# Changing a minibinder, step by step

The target is an acidic leucine-rich nuclear phosphoprotein 32 family member.

Target sequence: MANVELSSLAQLPSLNKLRKLELSDNIISGGLEVLAEKCPNLTYLNLSGNKIKDLSTVEALQNLKNLKSLDLFNCEITNLEDYRESIFELLQQITYLDGFDQEDNEAPDSEEEDDEGSYSKYS

Starting binder: QLSLAERLMRRMIENIREIARRNNGEPETITVPLLADQEITDEMIDEALRRIARSAGGSEKERRRLRRYYLSLLRYRRRRRRARRRRRQ

The two are predicted to dock like this:
């Protein structure tokens, strides 16, 4: 357990309205229990390119009851044998892992929802 | 002197706090890159395709894994490029 991550993550404000969190290409290796506490209503969490190594580290994400999509692409944990099966068994609330569900269907592309002014508002 | 990891972690937290402060209406989405974006190059895509081609004699489980990896690279690059098109700031 990395004490530095727990103490640093404790400084996060409570973000109760936060639904999507993009933390790709950071250096997160643990402390996910604090992240889940501060951002309890996440539906999408992108940890791609971080330092997550094993299942015990992601176990805390079980506390994110609304989590639908998790991205761990380019983390060491993806090198585990039976990685996808293990994650879906551990995190039964998620539908998508690394952009795909258990039947290899790609998640809907919702990137256009990130642009708040992209309504087709037209006269 | 703080370790590199401690400095980077603190910087990530400060970025999240700043974004939350700017969006006093409680943001629904936060994006925090820590280091310069890693670019998914055409060479990486081509290598993923070559691995799929080389797996023709392998198990179907391995071929599906390689195909997902290739599609994940494309998806990741597409999403990063869309994020960058948030021009200006």

Every structure and binding effect here is a computer prediction, not a measurement.

## Step 1: Ile30Thr, Arg79Met

Q: The binder's strand residue Ile30 packs against target Leu18 and Leu21, while its helix 3 residue Arg79 salt-bridges target Glu22 and hydrogen-bonds Tyr44. What do threonine and methionine do?

A: The variant is expected to be a weaker binder, so the starting design remains the reference. Thr30 keeps its backbone pairing but loses Leu21, and Met79 makes neither polar bond. Either loss could be responsible.

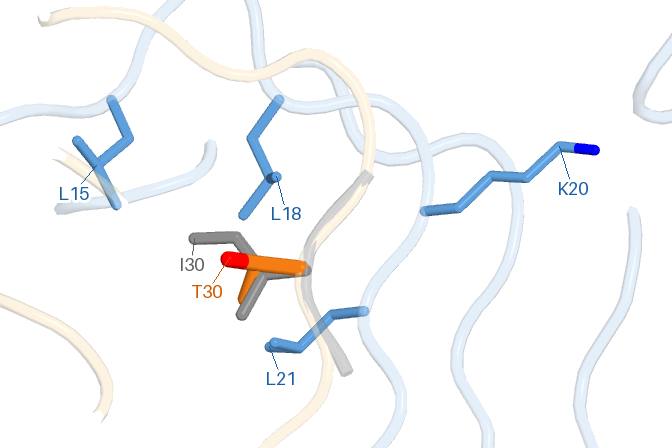
Ile30Thr beside target Leu18 and Leu21, with the old side chain gray, the new one orange and target residues blue. These views use one predicted model apiece and draw its polar contacts as dashes; the discussion ignores those that don't recur across predictions.

## Step 2: Ile16Ser, Arg17Gln, Arg64Gln, Arg75Glu

Q: In helix 1, Ile16 touches target Leu12 and Arg17 bonds to target Gln11's backbone. In helix 3, Arg64 and Arg75 pair with target Asp104 and Asp71. How do these changes fare?

A: A much weaker binder is expected, and no reliable pose emerges. Removing positive charges and placing glutamate near an aspartate probably suits this acidic surface poorly, though Ser16 may contribute.

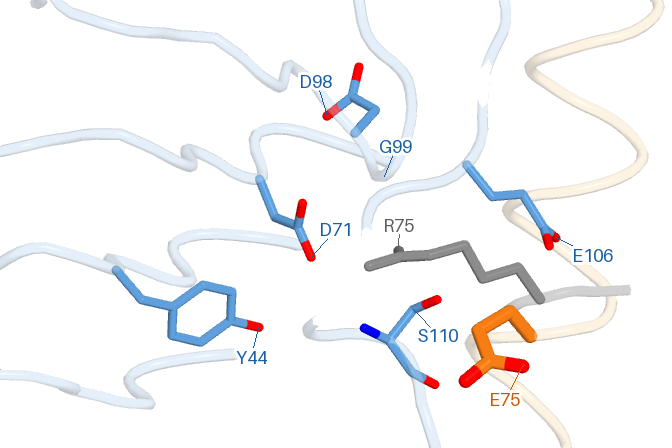
Arg75Glu near target Asp71, Asp98 and Gly99.

## Step 3: Pro27Ile, Leu73Val, Arg80Asn, Arg86Asn

Q: Loop residue Pro27 grazes the target, Leu73 rests on target Phe73, Arg80 salt-bridges target Asp25, and Arg86 has no steady partner. What happens when all four change?

A: This design is expected to bind far more weakly. Val73 still reaches Phe73, and positions 27 and 86 remain marginal. Neutral Asn80 only brushes Asp25, making that lost bridge a plausible cause.

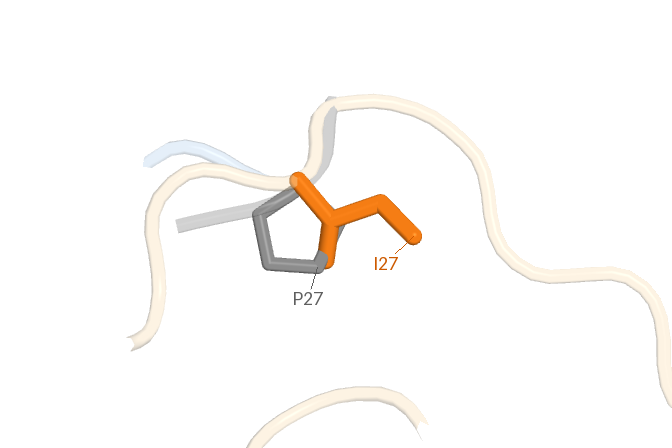
Pro27Ile, with no target residue close enough to draw.

## Step 4: Ile16Met, Arg78Pro

Q: Ile16 contacts target Leu12, and helix 3's Arg78 bridges to target Glu106 and Asp109. What follows from methionine and proline?

A: Expect a much weaker binder. Met16 adds target Leu21, but Pro78 holds nothing, and the binder's Arg79 and Arg80 lose bonds too. Proline lacks the backbone hydrogen a helix needs, so it probably disturbs this whole stretch.

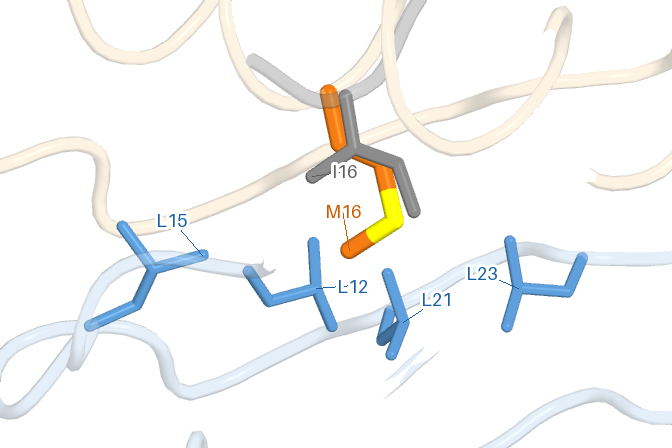
Ile16Met among target Leu12, Leu15, Leu21 and Leu23.

## Step 5: Tyr69Arg, Tyr76Arg

Q: Both helix 3 tyrosines lean on target Phe73, and Tyr76 also touches Ser48 and hydrogen-bonds Asp25. How does an acidic target receive arginines here?

A: The result is expected to be a far weaker binder. The pose shifts and neither arginine packs on Phe73. Positive charge apparently cannot replace rings on this aromatic patch.

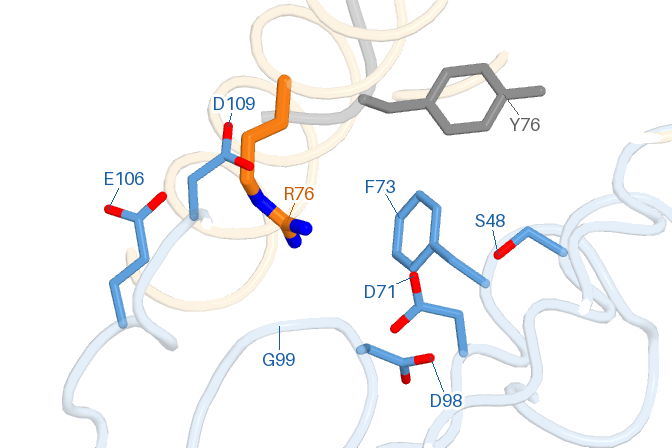
Tyr76Arg near target Ser48, Asp71 and Phe73.

## Step 6: Ile13Val, Thr31Ile

Q: Helix 1's Ile13 nestles against target Ser8, Leu9, Gln11 and Leu12, and strand residue Thr31 lies on target Glu22. What if one shrinks and the other turns nonpolar?

A: The pair is expected to give a stronger binder and becomes the reference. Val13 keeps the same partners. Ile31 adds packing on Gly117 and Tyr119 in the target's tail and a backbone bond to Ser118. That may explain the gain, although neither change is tested alone.

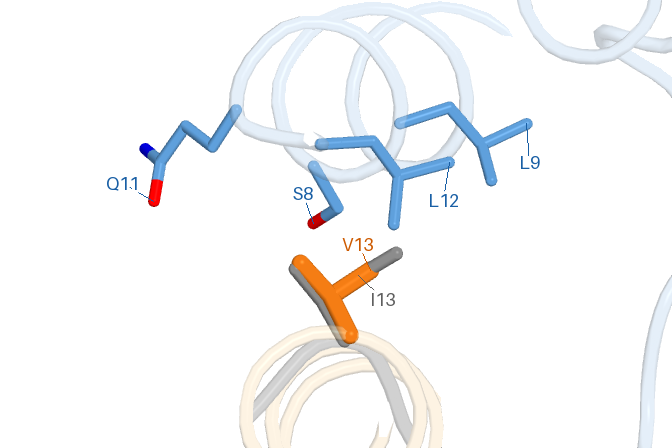
Ile13Val against target Ser8, Leu9, Gln11 and Leu12.

## Step 7: Glu6Leu, Leu34Gln

Q: Helix 1's Glu6 touches target Val4, and loop residue Leu34 skims target Ser24 and Asp25. Does switching their polarity matter?

A: An about equally strong binder is expected, and the reference stays. Leu6 still meets Val4, and Gln34 settles against Asp25. Both sites seem tolerant, unless the effects cancel.

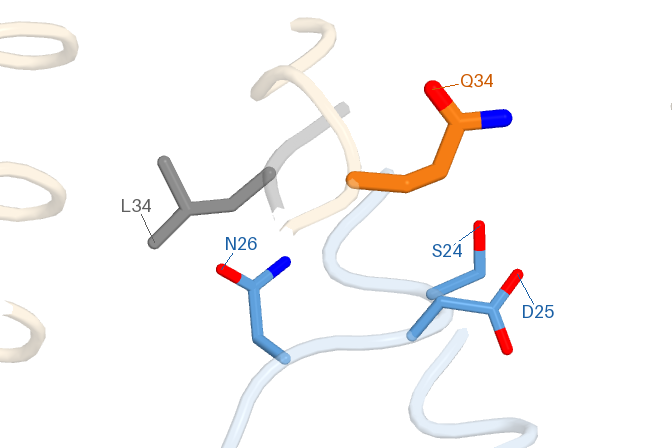
Leu34Gln beside target Ser24, Asp25 and Asn26.

## Step 8: Arg79Gln, Arg87Gln

Q: In the reference, Arg79 now only brushes target Glu22 and Tyr44, and Arg87 has no lasting contact. What does glutamine bring to each?

A: This variant is expected to be a stronger binder, and both changes carry forward. Gln79 hydrogen-bonds target Tyr44 and Asn46, and Gln87 bonds to target Ser120. An amide can donate and accept hydrogen bonds, so it may fit position 79 better than a loosely placed arginine or step 1's methionine.

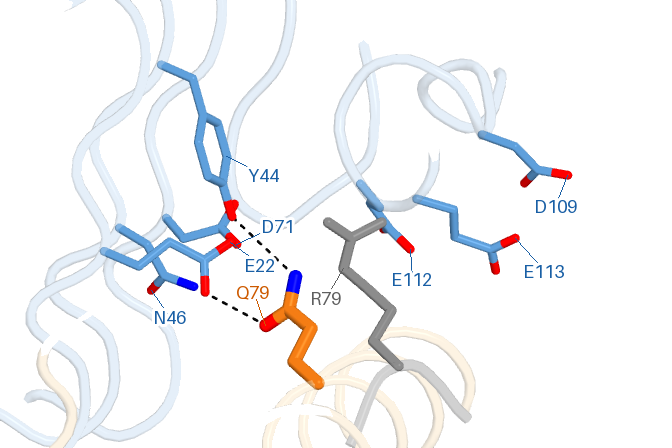
Arg79Gln near target Glu22, Tyr44, Asn46 and Asp71.

## Step 9: Arg17Tyr, Ile30Arg, Ile31Asp, Arg86Val

Q: Arg17 bonds to target Gln11, Ile30 covers target Leu18 and Leu21, Ile31 touches target Glu22 and the tail, and Arg86 lies on target Tyr119. Where do these replacements lead?

A: They are expected to make a much weaker binder. The pose is different, and none of the new residues finds a steady partner. Arginine facing leucines and aspartate facing glutamate probably undo the strand pairing.

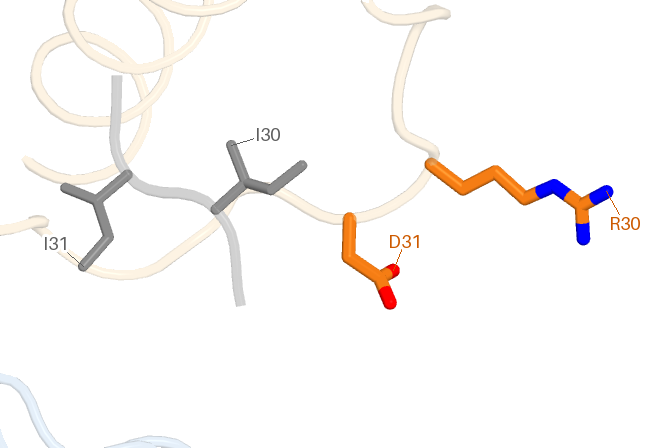
Ile30Arg and Ile31Asp, with the old binder laid onto the new pose and no target residue close enough to draw.

## Step 10: Pro33Ser, Asp37Glu

Q: In the loop after the strand, Pro33 grazes target Glu22, Ser24 and Asn26, while Asp37 sits near the like-charged target Asp25. What do serine and glutamate offer?

A: Binding is expected to be far weaker, with no dependable pose. The sparse original contacts do not explain this. Proline may hold the loop in shape, and glutamate retains the unfavorable charge.

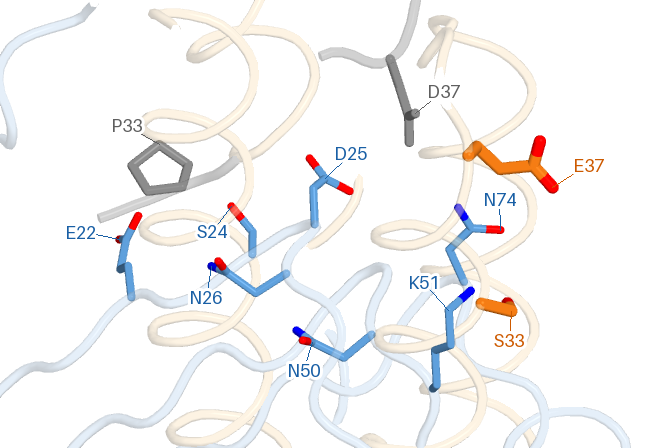
Pro33Ser and Asp37Glu laid onto the earlier design's pose, near target Ser24, Asp25 and Asn26.

## Step 11: Ile30Val, Arg75Tyr, Arg78Glu, Arg88Phe

Q: Ile30 packs on target Leu18 and Leu21, Arg75 bridges to target Asp71 and Glu112, Arg78 to target Glu112 and Glu113, and Arg88 is free. How does this combination compare?

A: It is expected to be a much weaker binder. Val30 preserves its contacts and Phe88 makes none. Tyr75 and Glu78 give up the salt bridges, the likelier cause, with Glu78 possibly repelled by the acidic tail.

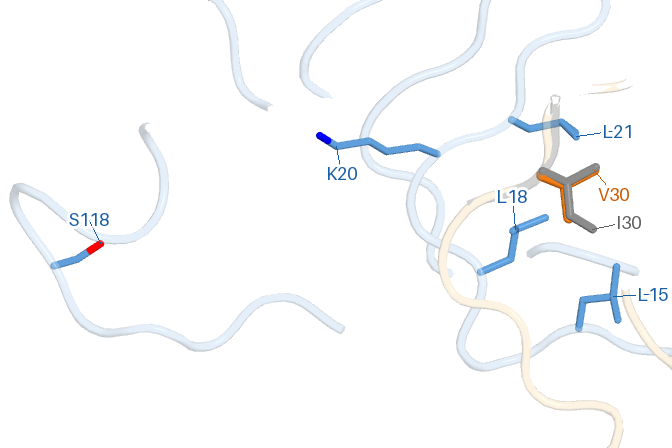
Ile30Val beside target Leu18 and Leu21.

## Step 12: Pro27Ala, Arg54Ala, Leu71Val, Arg86Leu

Q: Pro27 contacts target Leu15 and Leu18, helix 2's Arg54 has no steady partner, Leu71 touches target Phe100, and Arg86 rests on target Tyr119. What comes of smaller side chains?

A: A stronger binder is expected, and it becomes the reference. Val71 keeps Phe100, while Ala27 and Leu86 hardly meet the target and Ala54 stays clear. The gain may be indirect: binder residues 32 to 34 pick up target Leu23, Asn26 and Ser24. No single change can claim it.

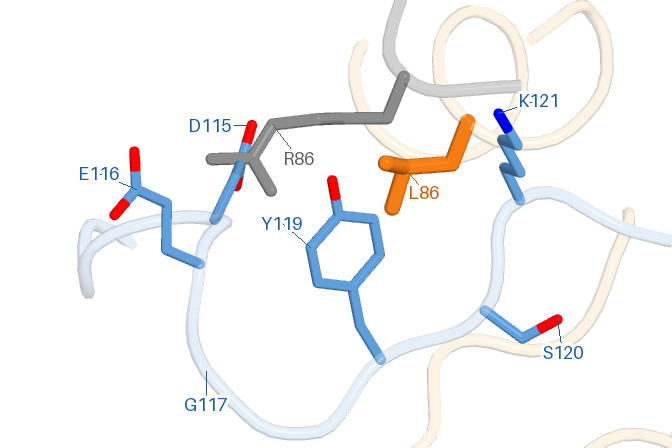
Arg86Leu near target Tyr119, Ser120 and Lys121.

## Step 13: Ile31Thr, Tyr69Leu

Q: Ile31 now touches only target Glu22, and Tyr69 packs on target Phe73. Can threonine and leucine stand in?

A: The expectation is a far weaker binder. Both keep their partners, so contacts say little about why. Leucine may match Phe73 less well than a ring does, and Thr31 reverses part of step 6.

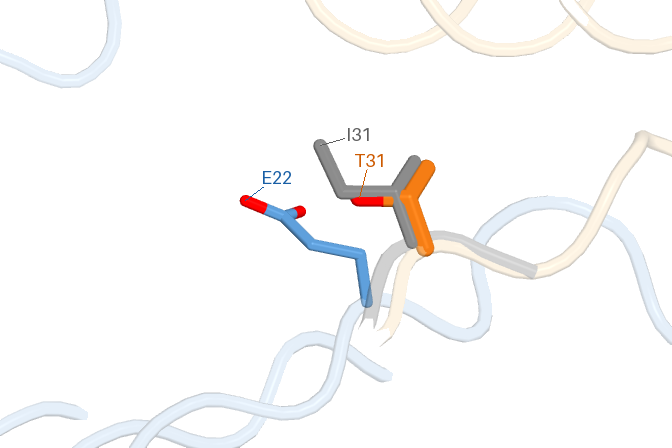
Ile31Thr against target Glu22.

## Step 14: Ile19Val, Glu28Gly, Leu34Val, Arg64Met

Q: Ile19 has no steady partner, Glu28 pairs with the backbone of target Arg19 and Lys20, Leu34 touches target Ser24 and Asp25, and Arg64 bridges to target Asp104. What is the combined effect?

A: This one is expected to be a weaker binder. Val19 stays free, Gly28 keeps its pairing, Val34 loses Ser24, and Met64 touches Asp104 without a complementary charge. The missing bridge or glycine's flexibility could account for it.

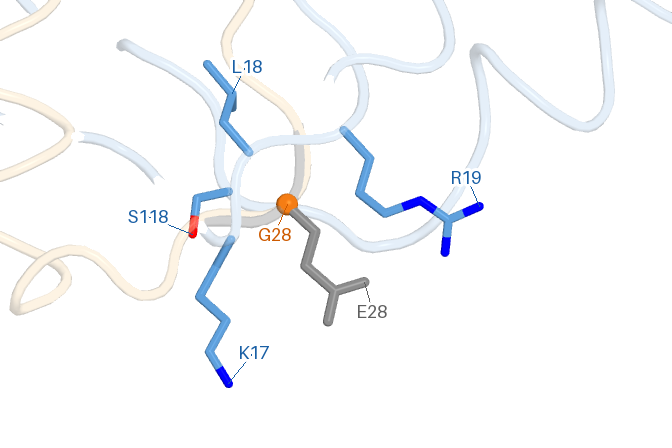
Glu28Gly beside target Lys17, Leu18 and Arg19.

## Step 15: Asn23Ala, Ala27Pro, Pro33Asp, Leu86Arg

Q: Asn23 is unengaged, Ala27 and Leu86 only graze the target, and Pro33's backbone bonds to target Asn26. How do these changes play out?

A: A much weaker binder is expected, with no trustworthy pose. Pro27 and Arg86 were compatible with earlier references, so suspicion falls mainly on Asp33, which trades a rigid ring for an acid near target Glu22 and Asp25.

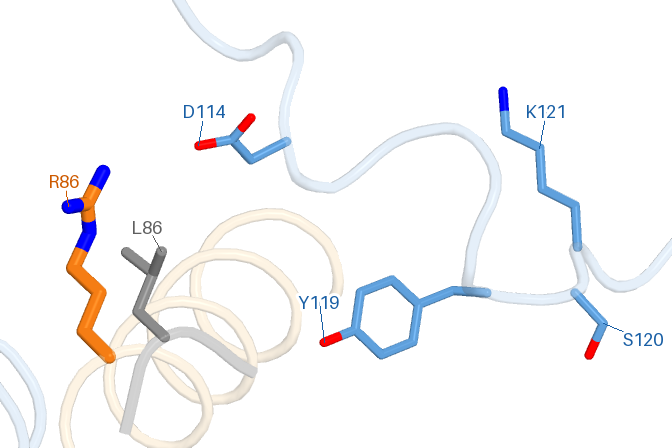
Leu86Arg near target Asp114, Tyr119 and Ser120.

## Step 16: Ala36Arg, Arg75Tyr

Q: Loop residue Ala36 fits against target Asp25 and Ile27, with a backbone bond to Asp25. Arg75 bridges to target Asp71. What if the arginine moves to the loop and tyrosine takes its place?

A: The design is expected to bind much more weakly. The pose shifts and Arg36 loses contact, perhaps because it is too bulky. Tyr75 hydrogen-bonds Asp71 and packs on target Phe73, but supplies no salt bridge.

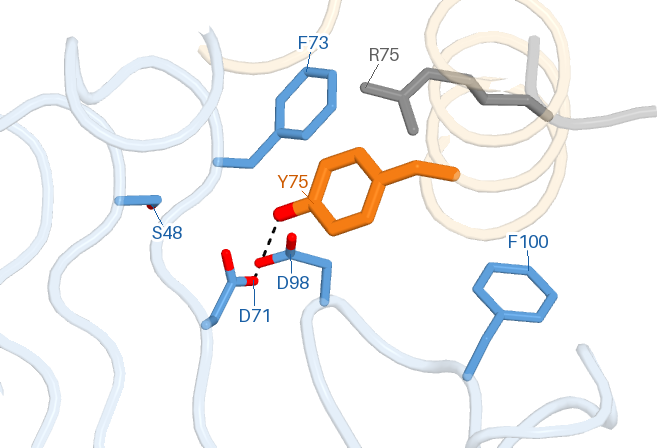
Arg75Tyr near target Asp71, Phe73 and Asp98, with the old binder laid onto the new pose.

## Step 17: Glu18Arg, Pro33Glu, Leu35Phe, Ala36Gly

Q: Glu18 has no steady partner, while Pro33, Leu35 and Ala36 make backbone bonds to target Asn26 or Asp25. What does rebuilding this loop do?

A: It is expected to yield a far weaker binder, and no convincing pose appears. Losing proline, adding bulk and introducing glycine could each unsettle the loop.

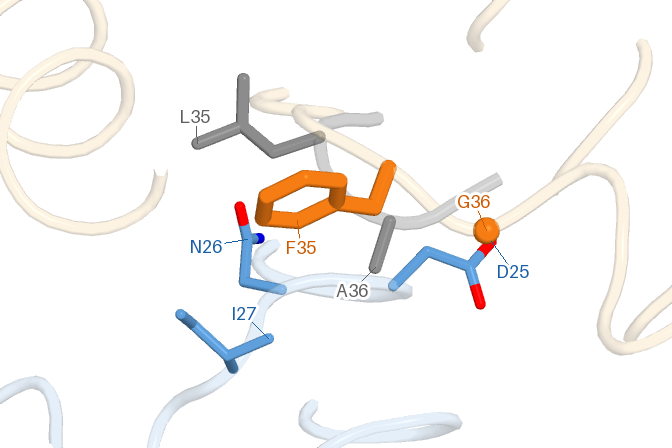
Leu35Phe and Ala36Gly beside target Asp25, Asn26 and Ile27.

## What the target wants

The best design comes from step 12, carries the changes of steps 6 and 8, and is expected to be a much stronger binder than the start.

Final binder: QLSLAERLMRRMVENIREIARRNNGEAETIIVPLLADQEITDEMIDEALRRIAASAGGSEKERRRLRRYYVSLLRYRRQRRRARRLQRQ

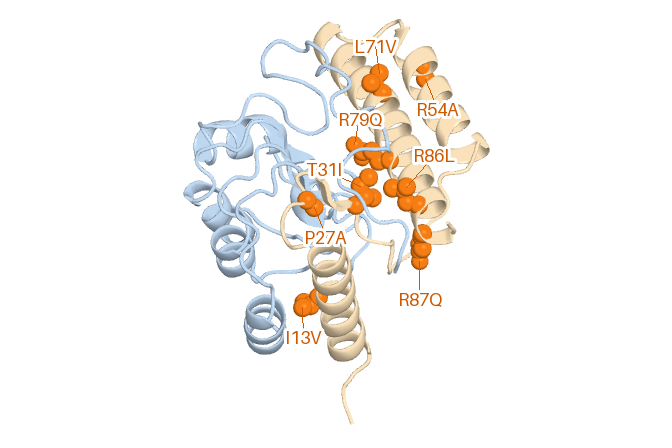
The final complex, with the target pale blue, the binder pale orange and side chains that differ from the start as orange spheres.

The predictions favor nonpolar binder residues at 9, 12, 13 and 16 against the target's N-terminal region, and a strand paired with target Lys20 and Glu22, with isoleucines at 30 and 31. They favor keeping Pro33 and a small Ala36 in the loop that follows target Asp25 and Asn26.

Along helix 3, they favor tyrosines at 69 and 76 around target Phe73, glutamine at 79 for target Tyr44, Asn46 and Asp71, and arginines at 64, 75 and 80 for target Asp104, Asp71 and Asp25.

Because changes come in groups, these preferences are inferences. The predictions argue against charges at 30 and 31, proline within helix 3, acids facing the target's acids, and arginines that displace close-fitting nonpolar or aromatic residues.